A binder for this site has to cover a patch of hydrophobic side chains while accommodating the charged groups around it. The target is an NYN domain-containing protein from Actinoalloteichus hoggarensis, and the surface in question combines a helix, an exposed strand edge and several acidic residues. The binder is a nanobody, and both chains are numbered sequentially as shown, without an antibody numbering scheme.

Target sequence: MNADDKTLLLDLENLGSVTLRPRPLRVRLEALLAAAGDHHHAVAAYAVADGTPDALSSVLAELRIAPLRVAHEPNAAELALIAHAEHVHAEGGRVFLVGSADGRLADLVSLGRVEVLVWEG

Starting nanobody: EVQLAESGGGLVEPGGSLRLSCAASGRTFGILNVGWGRQAPGKQRELVATIFRLGLIDYVDSVKGRFTISRDNAKNTVYLQMNSLKPEDTAVYYCNALERISGSDYTASWGQGTQVTVSS

The predicted pose of the binder on its target:
């Protein structure tokens, strides 16, 4: 990756106060992708209850967003996104676009430039 | 699956130090990060310190400069050196690990917890 390649990091467990179903989530994701503009790739972290179908995988695939599916454990989505950001840094990337309601992932500034995206429905 | 065993908790006076250990066993190959969370009575569990596979270290602000996380890969063990302990550090401390199971699937493991009590 080049240093100015942008990686979009989406924390679907913290996009807002409301848990989203696939259809409303698609609208919000399309708005975030439009606000992000060009980027190298996008990942989205979310919890899937054990034994349940992943209702979001087809929407994410249609939007070219790679899933990071985590168990329902404290902070698992955040840890998965930071682990991915560390990998991106090792590959040479230095720019992160963060889609989160409270901007907690903005603390990734040790890995490069962090820009927080505002989402809309 | 990864199994985590914590040790090193105890009772200490304010200003004192403790060193926690977390030994990982089982399938450790896919571990992306190992760290520590803590839960005080009546509070939600919070992350305290995490060391990631490639060496990134992250701390919660309230422990920066006082706590140090480190790793011994030969022993599959992660340590938390806790210095300048305060009563507000009193909590059950849990070791955690995030493991990548397959391409897009991740699982988190937590240990049984070790009690740290800071009291005069």

All structures and binding changes here come from computation, not measurement.

In the starting model, the binder's CDR2 loop lies against the target helix that carries I82, A83 and E86, while CDR3 pairs with the target strand around R69. Binder residues L47 and L98 both touch target L79. Each design makes one substitution in the parent sequence, meaning the best sequence so far.

Were the binder to take on N33→D in CDR1, the predicted result would be a large loss of binding. N33 only grazes target L79 and A83, and the variant cannot be placed on the target with confidence. Aspartate is nearly the same size, so the cost may come from putting a negative charge beside a hydrophobic patch and near target E86.

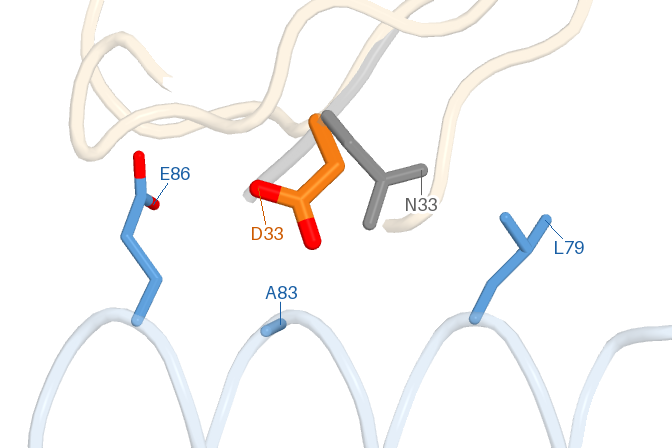
N33→D is shown with the old side chain in gray, the new one in orange, and target L79, A83 and E86 in blue. Dashes in these pictures mark polar contacts in a single prediction; the description keeps to bonds found in a majority of the models.

If L54→P is introduced into CDR2, binding is expected to weaken sharply. L54 rests against target E86 and hydrogen-bonds to it through the backbone. No reliable complex emerges for the variant, plausibly because proline lacks a backbone NH to donate and restricts the shape of the loop.

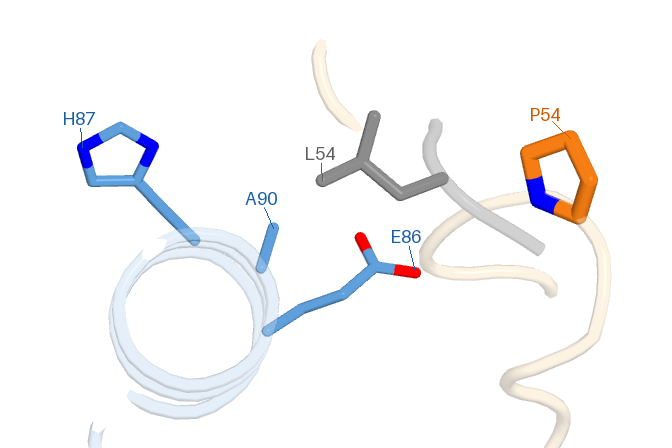
L54→P is shown with target E86, H87 and A90.

The R53→G design, also in CDR2, is predicted to bind far more loosely than the parent sequence. R53 makes only marginal contact with target E86, and the variant has no dependable pose, so direct contacts explain little. The arginine may help to organize its own loop.

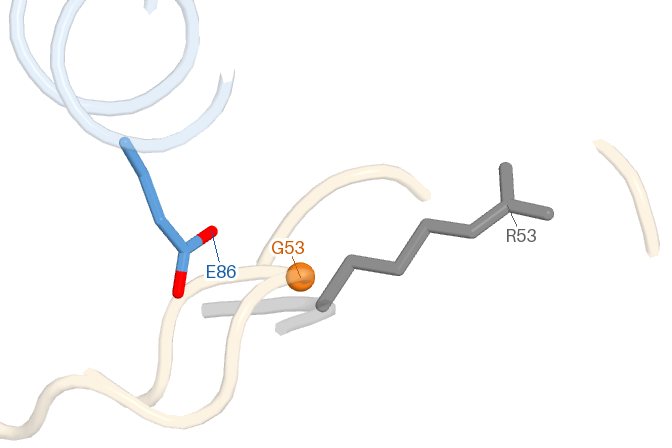
R53→G is shown with target E86.

It seems from the modelling that the Y106→R variant binds much less strongly than the parent sequence. In CDR3, Y106 lies across target L68, R69 and V70, and its backbone pairs with those of R69 and A71. The arginine version finds no convincing placement. A flexible, charged chain is probably a poor replacement for the ring, especially beside the target's own R69.

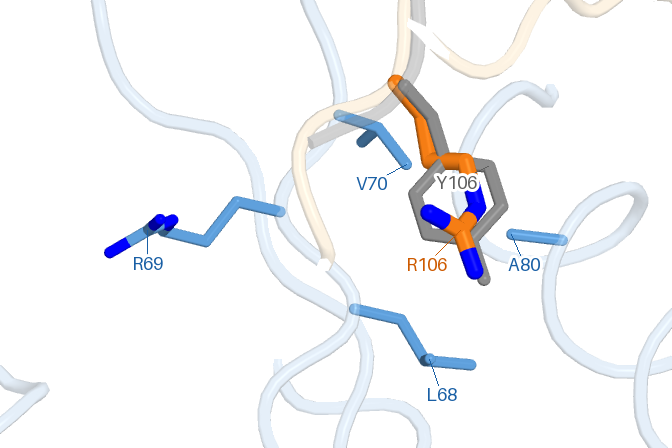
Y106→R is shown with target L68, R69, V70 and A80.

When T107→N is introduced into CDR3, computed binding is greatly weakened. Binder T107 merely brushes target A71, and the variant's position is uncertain, so the contacts leave this unexplained. One possibility is that the β-branched threonine helps keep this stretch extended for strand pairing.

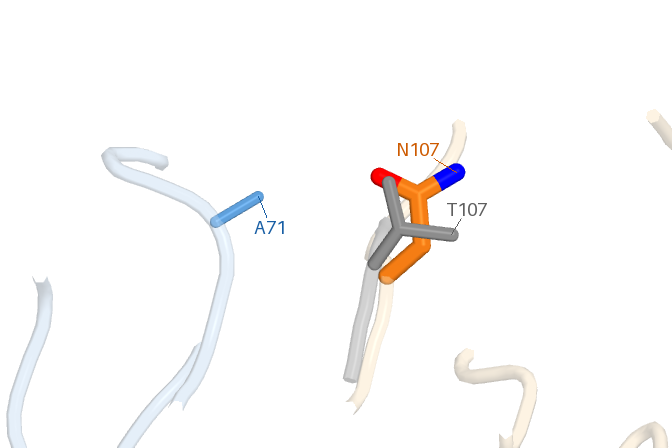
T107→N is shown with target A71.

G55→S, compared with the parent sequence, is predicted to reduce affinity. Both residues form a backbone hydrogen bond from CDR2 to target E86, so no lost contact accounts for the drop. Glycine may simply suit this turn, since it reaches backbone angles that are costly for other residues.

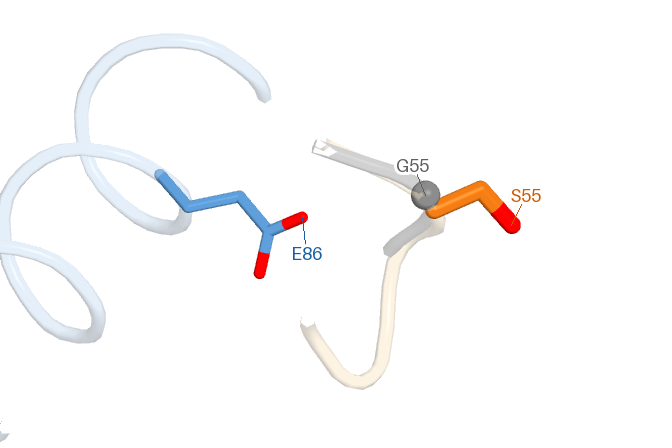
G55→S is shown with target E86.

Were the binder to take on D58→Y in CDR2, the modelled result would be a loss of binding. The aspartate only just reaches target I82, and the tyrosine only just reaches target D107. Elsewhere, binder S104 gains a hydrogen bond to target R69 and binder Y106 gains contact with target A80. However, Y106 loses its backbone bond to target A71, and binder L32 and L98 let go of target A83 and A80, respectively. The ring appears to shift the interface without finding a good seat itself.

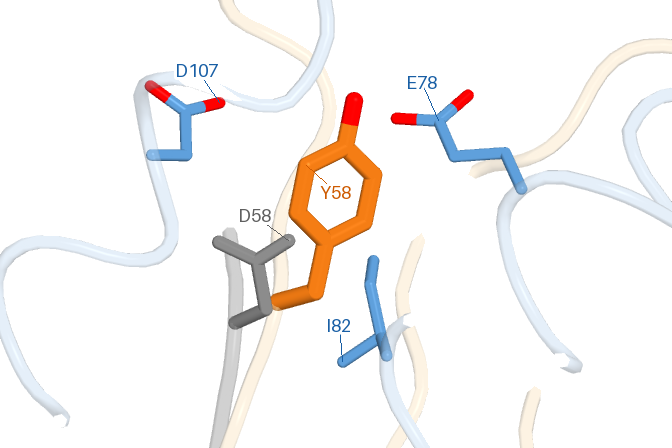
D58→Y is shown with target E78, I82 and D107.

If A108→L is introduced into CDR3, binding is predicted to improve. The alanine touches target E73, whereas leucine also reaches A76 and L79 on the helix, and covering that nonpolar surface probably supplies the gain. Binder Y106 picks up contact with target A80 as binder L98 loses it, and binder L32 leaves target A83. Binder D58 and D61 also end up near like charges, target E78 and D107 respectively. This design becomes the parent sequence.

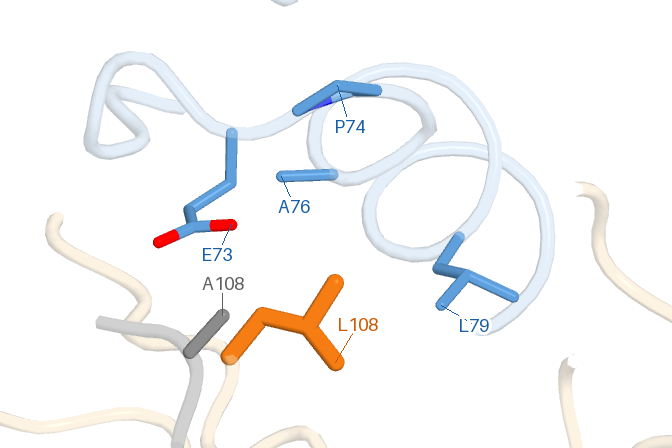
A108→L is shown with target E73, P74, A76 and L79.

The R53→K design is computed to be a far looser binder than its new parent. R53 still has little contact with target E86, and the lysine variant yields no trustworthy pose. Since both glycine and lysine fare badly, positive charge alone seems insufficient. Arginine's shape or hydrogen bonding may support the loop in a way the interface contacts do not reveal.

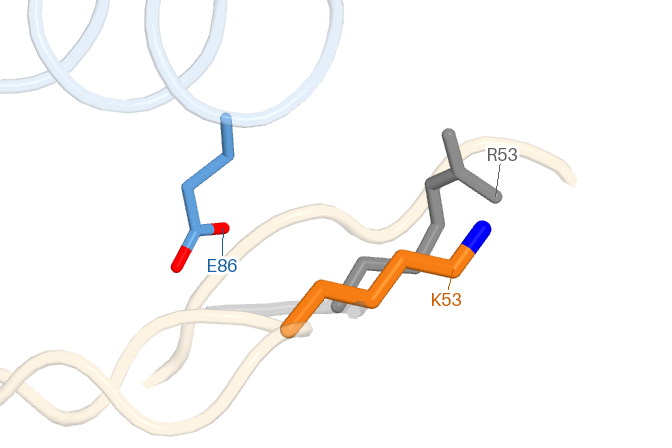
R53→K is shown with target E86.

It seems that the S104→E variant, in CDR3, has about the same predicted affinity as the parent sequence. Glutamate keeps the packing against target P67 and the backbone pairing with R69, and trades serine's hydrogen bond to the P67 backbone for a salt bridge with R69. Binder L32 and L98 regain their lost helix contacts, binder Y106 loses target A80, and binder D61 moves clear of target D107. These exchanges appear to cancel, and the substitution is not carried forward.

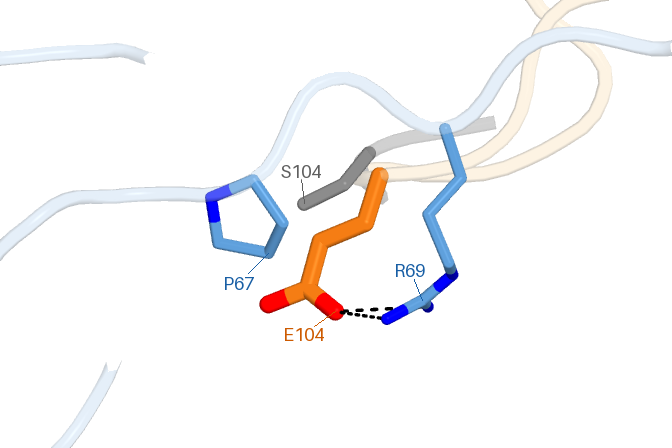
S104→E is shown with target P67 and R69.

When F52→S is introduced into CDR2, modelled binding is weakened. The phenylalanine covers target L79, I82 and A83, while serine instead hydrogen-bonds to target E86. Binder G55 and L56 lose their backbone bonds to E86, and binder L47 loses target L79. New helix contacts from binder L32 and N33 apparently cannot make up for the missing ring and the disturbed loop.

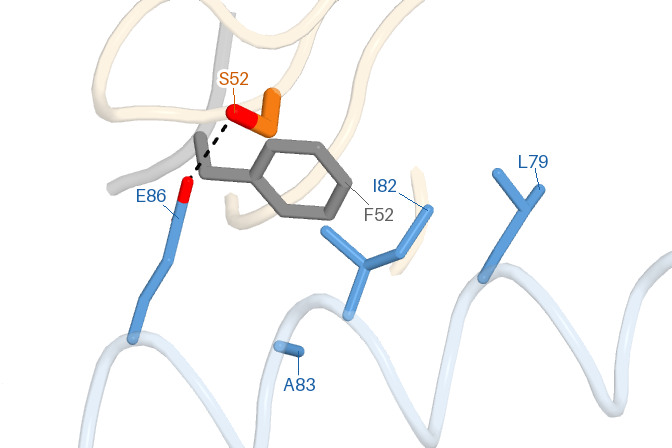
F52→S is shown with target L79, I82, A83 and E86.

L56→G, compared with the parent sequence, is predicted to reduce affinity severely. This CDR2 position keeps its backbone bond to target E86 but loses its packing against E86 and L111. Binder F52 also shifts from target L79 toward E86, while binder L98 regains target A80 and binder D58 moves away from target E78. The hydrogen bond alone seems inadequate without the leucine packed beside it.

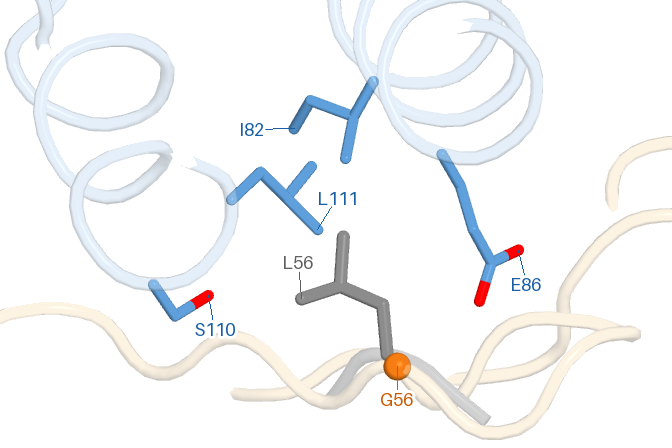
L56→G is shown with target I82, E86, S110 and L111.

Were the binder to take on L54→V, the expected result would be a steep loss of binding. Unlike proline, valine could still donate leucine's backbone hydrogen bond to target E86, yet this variant also lacks a credible pose. A missing NH therefore cannot explain both results. Leucine's reach over E86, or the loop shape it permits, is the likelier requirement.

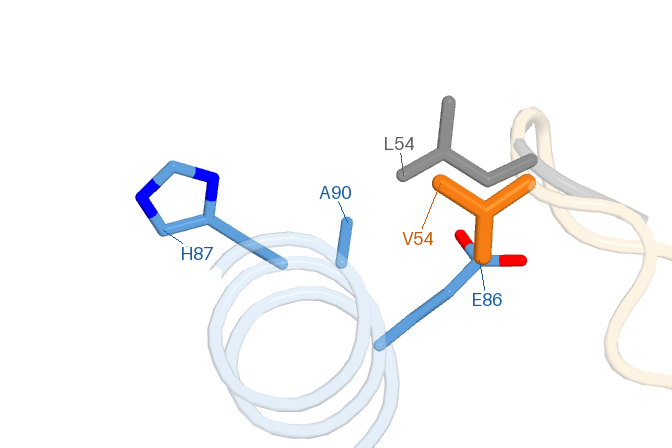
L54→V is shown with target E86, H87 and A90.

If L98→Y is introduced into CDR3, binding is predicted to weaken greatly. L98 sits against target L79, and no well-defined complex is found with tyrosine. The larger, rigid ring and its polar hydroxyl may not fit so close to the helix.

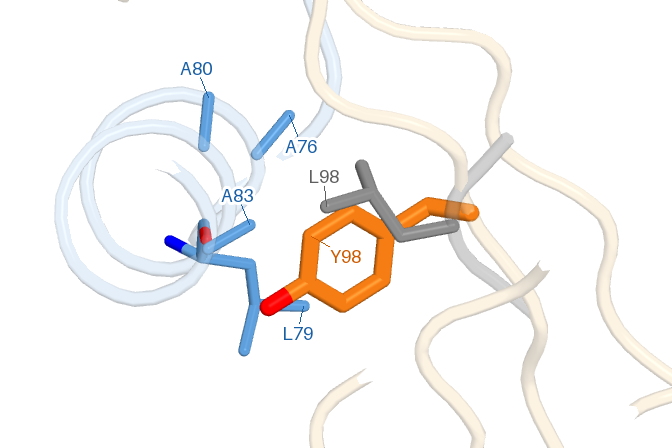
L98→Y is shown with target A76, L79, A80 and A83.

The D58→Q design is predicted to bind more tightly than the parent sequence. In this parent, D58 forms a salt bridge with target R104 but also lies near the acidic target residues E78 and D107. Glutamine gives up the bridge, removes the repulsion and packs against target I82. Tyrosine also removed the charge and fared worse, albeit in the earlier parent, so the benefit probably depends on fit as well as neutrality. This substitution is kept.

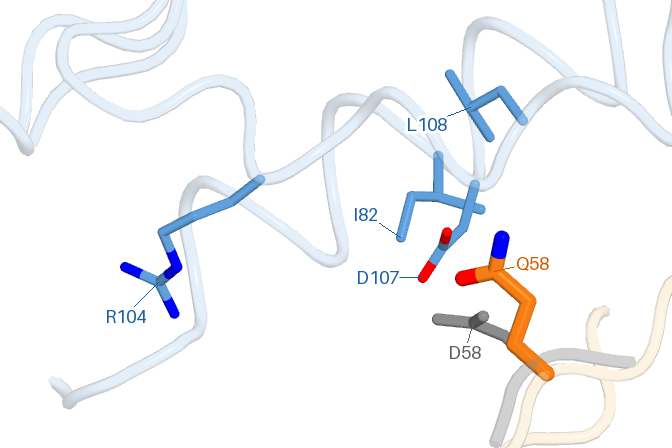
D58→Q is shown with target I82, R104, D107 and L108.

The best design overall is D58→Q/A108→L, which has a confidently modelled interface and is predicted to bind far better than the starting nanobody.

Final sequence: EVQLAESGGGLVEPGGSLRLSCAASGRTFGILNVGWGRQAPGKQRELVATIFRLGLIQYVDSVKGRFTISRDNAKNTVYLQMNSLKPEDTAVYYCNALERISGSDYTLSWGQGTQVTVSS

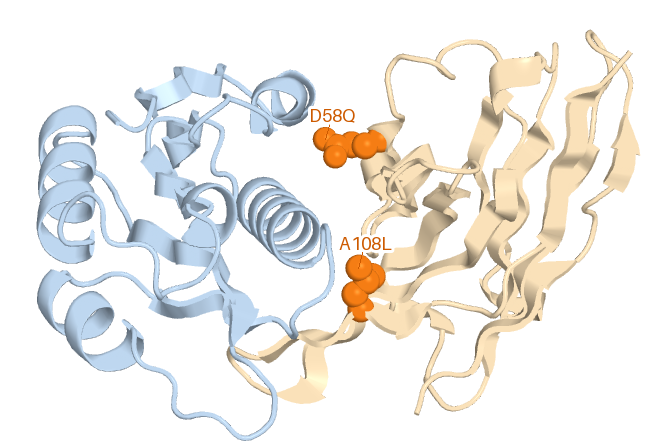
The final complex is shown with the target in pale blue, the binder in pale orange and the substituted side chains as orange spheres.

The predictions favor a binder that covers the target helix from A76 to A83 with well-fitted hydrophobic side chains: phenylalanine at binder position 52 and leucines at 98 and 108, alongside the untested framework L47. They also favor an intact CDR2 turn of R53, L54, G55 and L56, whose backbone surrounds target E86 with hydrogen bonds while the leucines pack against it. At binder position 58, neutral glutamine suits the mostly acidic surroundings. Along the target strand, binder S104 and Y106 pair with the R69 backbone and binder D105 forms a salt bridge with its side chain, with glutamate tolerated at 104.

The changes to avoid in the binder are new charges at 33 or 106, tyrosine at 58 or 98, small residues at 52 or 56, and even conservative substitutions in the CDR2 turn. Binder N33, R53 and T107 are best left in place, because light contact with the target does not make a residue safe to change.